# A Minibinder for a Sel1 Repeat-Containing Protein

The binder covered a largely helical surface of its target, a Sel1 repeat-containing protein from Sphingomonadales. Leucine, methionine, isoleucine and valine side chains formed a nonpolar patch there, bordered by tyrosines and charged residues.

Target sequence: MKTQLTIALLLALATPSLAGMDWASARLEGAMSAYQTGDYRTARRGFQRLAEHGSAIAETMLGVMYAKGQGVRASAAVAAGWFHRAASRGYGPAQIALSDAFAHGQGVSRNVDDAYFWALAATTGGDRSAEASGRIRVTTLGRSLSRETRAEIGEEVHNWRPRAQRER

Starting binder, 65 residues: KKLSKETRKFLLKAIKFMKKEFKKLEKAVKKGKSEQEVQNIMTDIGIRYNVNSTLFEAHLEKDRR

This is the structural model for those sequences.
Amino acid sequence: MKTQLTIALLLALATPSLAGMDWASARLEGAMSAYQTGDYRTARRGFQRLAEHGSAIAETMLGVMYAKGQGVRASAAVAAGWFHRAASRGYGPAQIALSDAFAHGQGVSRNVDDAYFWALAATTGGDRSAEASGRIRVTTLGRSLSRETRAEIGEEVHNWRPRAQRER
Amino acid sequence: KKLSKETRKFLLKAIKFMKKEFKKLEKAVKKGKSEQEVQNIMTDIGIRYNVNSTLFEAHLEKDRR
Repeated sequence: MKTQLTIALLLALATPSLAGMDWASARLEGAMSAYQTGDYRTARRGFQRLAEHGSAIAETMLGVMYAKGQGVRASAAVAAGWFHRAASRGYGPAQIALSDAFAHGQGVSRNVDDAYFWALAATTGGDRSAEASGRIRVTTLGRSLSRETRAEIGEEVHNWRPRAQRER
Repeated sequence: KKLSKETRKFLLKAIKFMKKEFKKLEKAVKKGKSEQEVQNIMTDIGIRYNVNSTLFEAHLEKDRR
């Protein structure tokens, strides 16, 4: 009888194709659909809301949008910040993107050590494509690093990974 | 098992988008773009593929209910 109940019923009926999906997946599909059709304003709003709820996937897509100026003024620095947030959550695709940003100085100062760190982190993140991409980068970046530096970074990744898993 | 109508619709939309992304890669390779530019495009494709793969799994989970 209250207006709130009437509005909720109308909204539920207006989006029947997403019935049965959890909230985060339905929101992600909506944002990705808008992105794919070039509605970048809608896509950015959807990814921003998901990022506020801790979605590493949405944080990564925001990074892509800032790197390319899609619905926002392009900024490699802002893009690297979003990739860093997603990478810190253990999201392999973002770890690869952040590794590339450091390897090429895109939005951050070029830094082979940091590029190696994030590529190595991606090798165990659970995403098979990111793991393969990470192994390739570890090999190529590692050629410009001493054995001592590679060992030090390996220890840093090992110590970081348990802490990151505990923080969620 | 046969995919639901909703899941097939999602996949066809995702495939159409991914085809456009692969055409960007093909053009960059044909134009002799730098290793860095090609790598950046491949990383972008990987990110978008991962999002669509994640959504596909969500559709499969819904279809099982």

The binder's second helix supplied most of the contacts. All structures and effects on binding were computed, and none was measured in an assay. Each variant was made from, and compared with, the best design up to that point, called the parent sequence.

## The nonpolar patch and its border

Mutating binder valine 51 to proline likely weakened engagement with the target severely. Valine had nestled among target Leu28, Met32, Ile57 and Met61, whereas the variant could not be placed reliably. The site probably depended on valine's shape, and proline, which lacks a backbone amide hydrogen, may also have disturbed the helix.

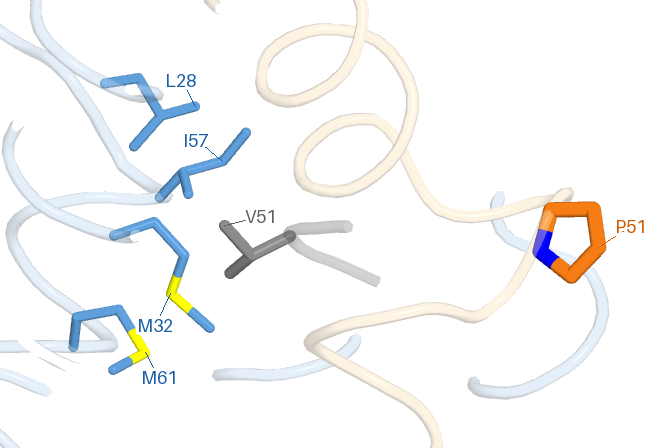
Valine 51 to proline, overlaid on the parent's pose near target Leu28, Met32, Ile57 and Met61, with the old side chain gray, the new one orange and target residues blue. Each close-up shows one of several predicted models, with close polar atoms joined by dashes; some don't hold up in repeat predictions, and the text doesn't count them.

With binder asparagine 50 changed to histidine, the predicted grip was tighter than before. Histidine kept the hydrogen bonds to target Tyr91 and Asp127 and the packing against Tyr91 and Pro93, and it also rested against Asp127. Its polar ring apparently suited this border site, although the added packing was not necessarily the cause. The mutation was carried forward.

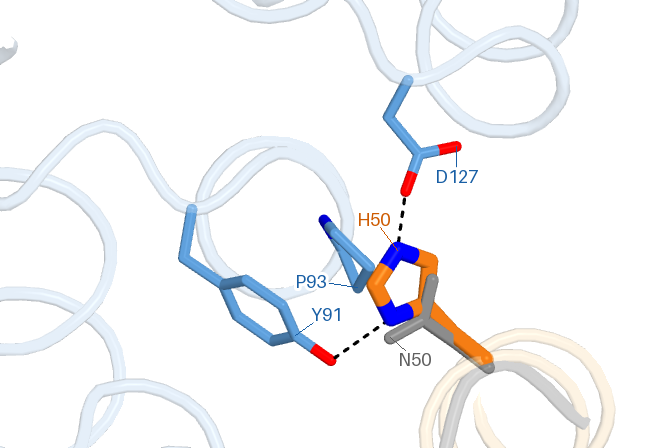
Asparagine 50 to histidine, with target Tyr91, Pro93 and Asp127.

## The polar rim near target His104

Glutamine 36 to glycine, early in the binder's second helix, left modelled binding about as it was. Glutamine had leaned on target His104, which glycine only grazed, and binder Lys24 now lay near the like-charged target Lys68. The glutamine's packing seemed to contribute little, and the parent sequence was retained.

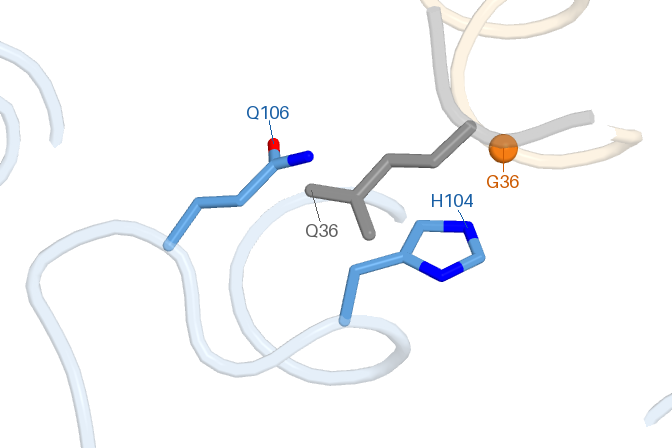
Binder glutamine 36 to glycine, with target His104 and Gln106.

The verdict on binder glutamine 39 to arginine was likely worse binding. Arginine kept the hydrogen bond to target His104 but packed against that residue instead of Asp100. Binder Gln36 gained a hydrogen bond to His104, while those from binder Thr43 to target Arg137 and from binder Asn52 to target Gln36 disappeared. A longer, positive side chain near Arg137 may have unsettled this polar network.

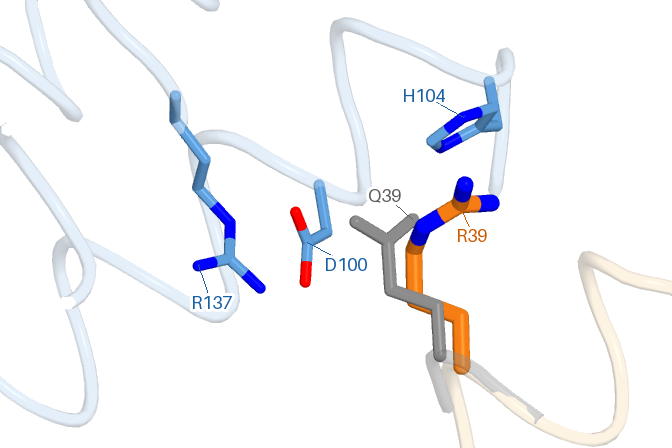
Glutamine 39 to arginine, with target Asp100, His104 and Arg137.

## In and around the central patch

Binder leucine 55 to phenylalanine, compared with the parent sequence, was predicted to reduce affinity sharply. Leucine had fitted against target Leu28, Glu29 and Met32, but no dependable binding arrangement emerged with phenylalanine. Both side chains are hydrophobic, so the difficulty was probably one of shape.

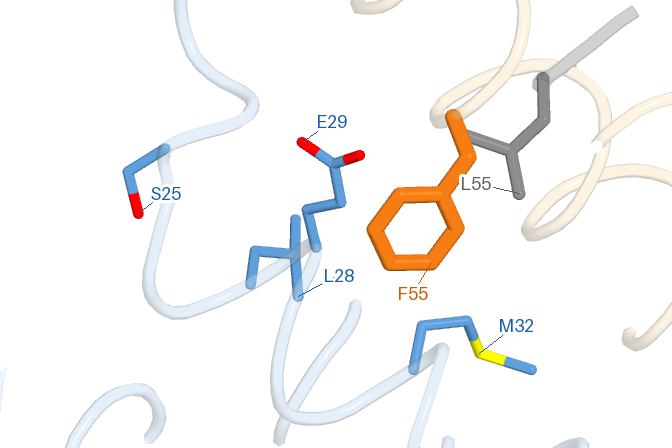
Leucine 55 to phenylalanine, with target Ser25, Leu28, Glu29 and Met32.

The variant changing binder tyrosine 49 to phenylalanine performed on par with the parent sequence in the predictions. Neither ring made lasting contact with the target, which plausibly explained why removing the hydroxyl mattered little. Tyrosine stayed.

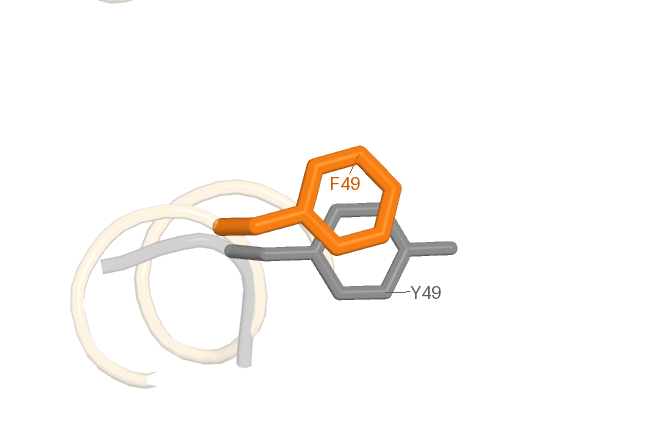
Tyrosine 49 to phenylalanine, with no target residue near enough to be drawn.

When binder valine 51 was mutated to methionine, engagement likely faded drastically. The packing against target Leu28, Met32, Ile57 and Met61 gave way to an uncertain placement of the binder. Methionine is nonpolar and comfortable in helices, so this result, together with that for proline, suggested a need for valine's compact, branched shape.

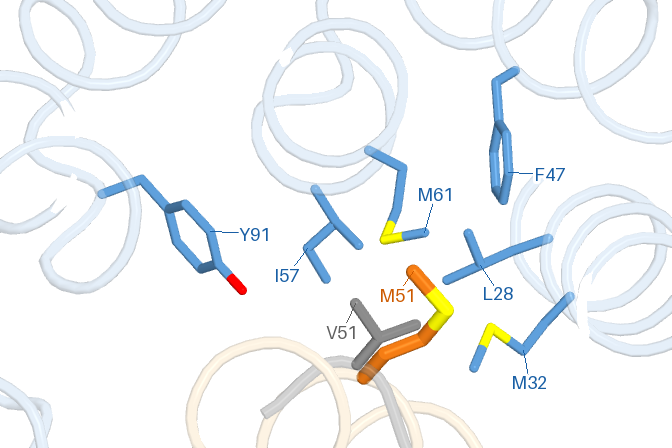
Valine 51 to methionine, with target residues including Leu28, Met32, Ile57 and Met61.

Binder asparagine 52 to leucine gave a tighter computed grip than before. Asparagine had formed a hydrogen bond with target Gln36, whereas leucine lay against target Met32. Surface hydrogen bonds compete with water and often yield little net energy, so covering more of the nonpolar patch was plausibly the better trade. Leu52 joined His50 in the parent sequence.

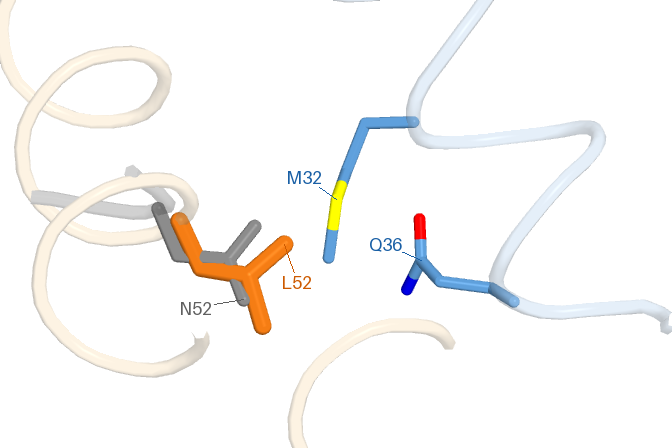
Asparagine 52 to leucine, with target Met32 and Gln36.

Isoleucine 47 to tryptophan, midway along the binder's second helix, greatly weakened predicted binding. Isoleucine had sat against target Thr60 and Val64, and the variant had no trustworthy position on the target. The large indole ring was probably a poor match for the space between the helices.

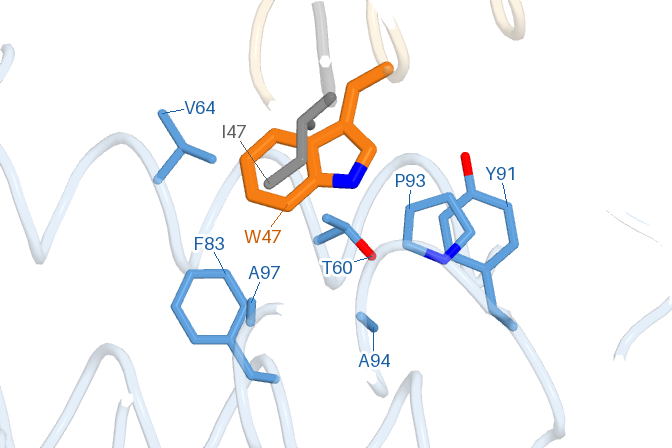
Isoleucine 47 to tryptophan, with target residues including Thr60, Val64, Phe83 and Ala97.

For binder histidine 50 to serine, the likely result was no real change in binding. Serine gave up the contacts with target Tyr91 but still touched Pro93 and hydrogen-bonded to Asp127. Elsewhere, binder Arg48 lost its packing against target Met32 and Lys68, and binder Arg65 lost a salt bridge to target Asp22. A small polar group that reached Asp127 appeared sufficient, though histidine remained in the parent sequence.

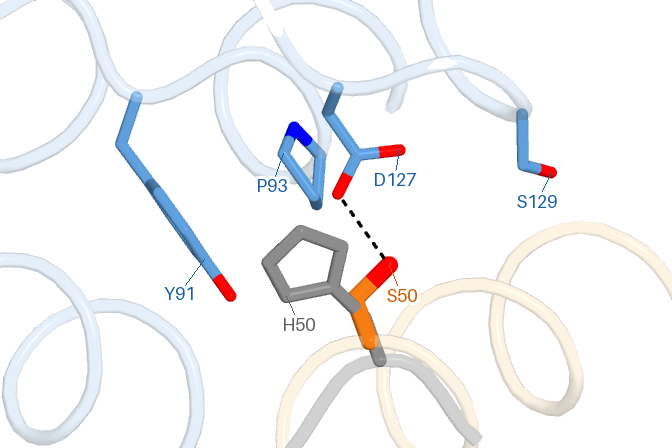
Histidine 50 to serine, with target Tyr91, Pro93, Asp127 and Ser129.

Relative to the parent sequence, binder leucine 55 to alanine was expected to lower affinity steeply. Without leucine against target Leu28, Glu29 and Met32, the complex could not be modelled with confidence. A smaller and a larger side chain had now both fared badly, implying that the site called for leucine's particular size and shape.

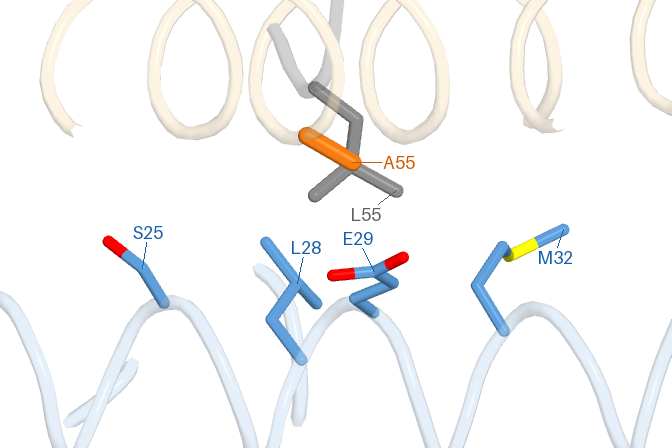
Leucine 55 to alanine, with target Ser25, Leu28, Glu29 and Met32.

## The edges near target Asp127 and Ser25

With the mutation of binder histidine 50 to valine, engagement likely fell a long way. Valine still touched target Tyr91 and Pro93 but could not hydrogen-bond to Tyr91 or Asp127. Binder Phe17 and Ile47 gained packing against target Met32 and Pro93, respectively, while binder Arg48 drew away from Met32 and Lys68. Because serine had been tolerated without Tyr91, the missing bond to Asp127 seemed the likeliest cause.

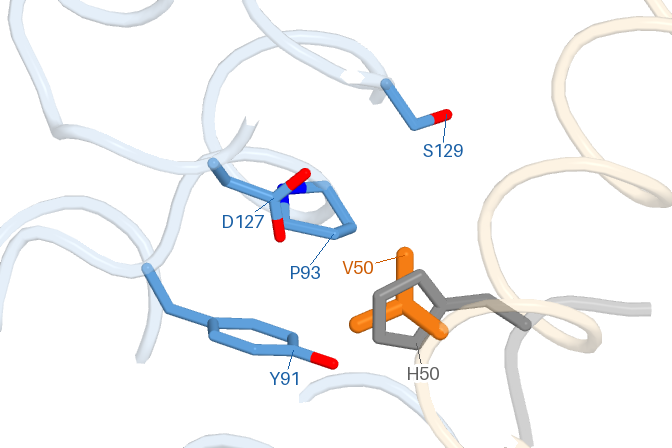
Histidine 50 to valine, with target Tyr91, Pro93, Asp127 and Ser129.

After binder alanine 58 was changed to threonine, the modelled grip was neither tighter nor looser. Both residues, late in the second helix, merely brushed target Ser25, presumably leaving the added hydroxyl and methyl groups little to do. Alanine was kept.

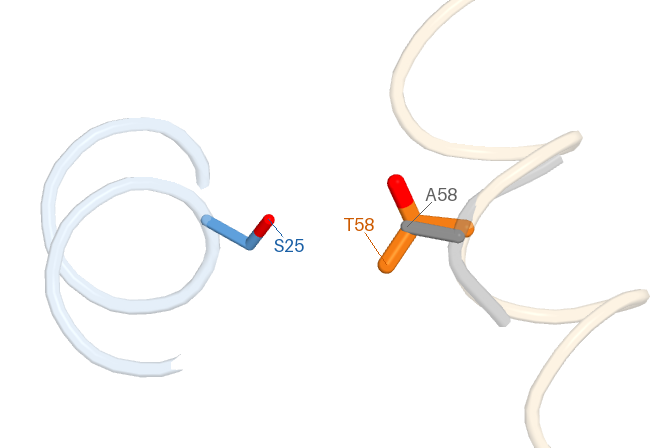
Alanine 58 to threonine, with target Ser25.

Histidine 50 to tryptophan in the binder weakened predicted binding. Tryptophan stayed against target Pro93 but left Tyr91 and Asp127, instead touching Ser129 and Ala130 and hydrogen-bonding to Ser129. These new contacts may have partly offset the lost bond to Asp127, which would explain a milder penalty than valine's.

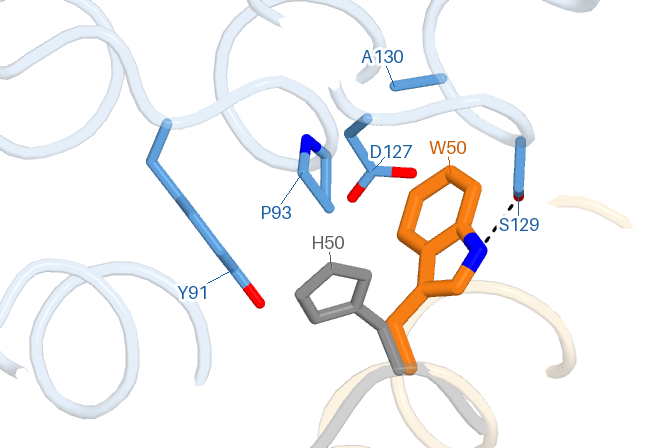
Histidine 50 to tryptophan, with target Tyr91, Pro93, Asp127, Ser129 and Ala130.

## The surface around target Val64

Binder isoleucine 47 to tyrosine likely meant far worse binding. Tyrosine preserved the packing against target Thr60 and Val64 and extended to Ala97, but binder Gln36 no longer rested on target His104, nor binder Arg48 on target Lys68. As with tryptophan, a bulky ring may have prevented the helix from seating well, although the contacts alone did not explain so large a loss.

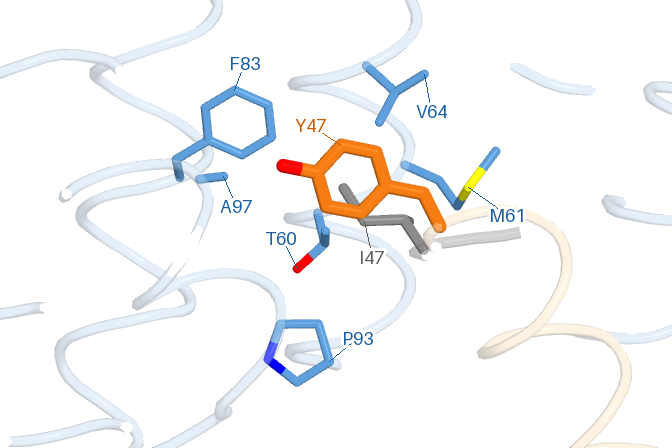
Isoleucine 47 to tyrosine, with target residues including Thr60, Val64 and Ala97.

Binder arginine 48 to phenylalanine, compared with the parent sequence, was predicted to enhance affinity greatly. Arginine had lain against target Met32, Tyr35 and Lys68 and hydrogen-bonded to Tyr35, with its positive charge close to that of Lys68. Phenylalanine instead settled against target Tyr35, Met61 and Val64. Binder Phe17 also reached target Met32, and binder Gln36 gained packing and a hydrogen bond with target Gln106. Relief of charge repulsion and better nonpolar packing probably both contributed, and the mutation was kept.

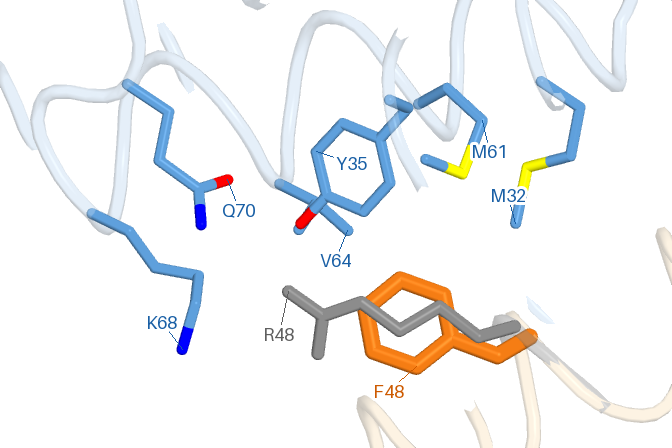
Arginine 48 to phenylalanine, with target residues including Met32, Tyr35, Met61, Val64 and Lys68.

## The interface as a whole

The best design combined asparagine 50 to histidine, asparagine 52 to leucine and arginine 48 to phenylalanine. It was predicted to bind far better than the starting binder, and its interface was modelled with confidence.

Final binder: KKLSKETRKFLLKAIKFMKKEFKKLEKAVKKGKSEQEVQNIMTDIGIFYHVLSTLFEAHLEKDRR

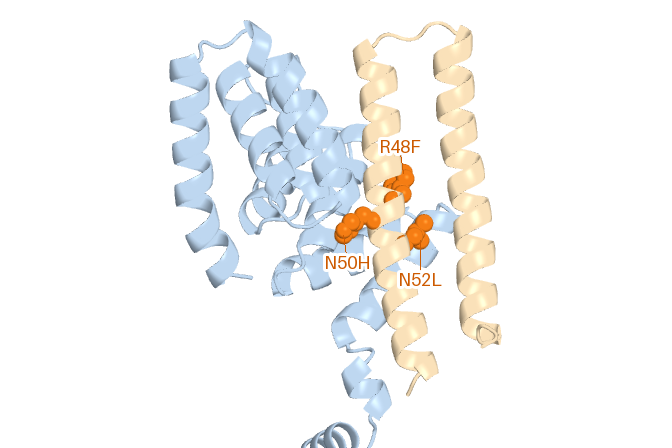
The final complex, with the target pale blue, the binder pale orange and the mutated side chains as orange spheres.

The predictions favored a helix with a closely fitted hydrophobic face. Binder Ile47, Val51 and Leu55 appeared to carry the interface with their branched aliphatic side chains. Phe48 extended that face toward target Tyr35, Met61 and Val64, and Leu52 extended it over Met32. Position 50 did best with histidine or serine, each hydrogen-bonded to target Asp127, while the mutations tried at binder positions 36, 49 and 58 made little difference.

The predictions also favored avoiding aromatic rings at binder positions 47 and 55, alanine at 55, proline or methionine at 51, and side chains at 50 that gave up the bond to Asp127. Near target Arg137 and Lys68, they preferred neutral residues to arginine: glutamine at binder position 39 and phenylalanine at 48.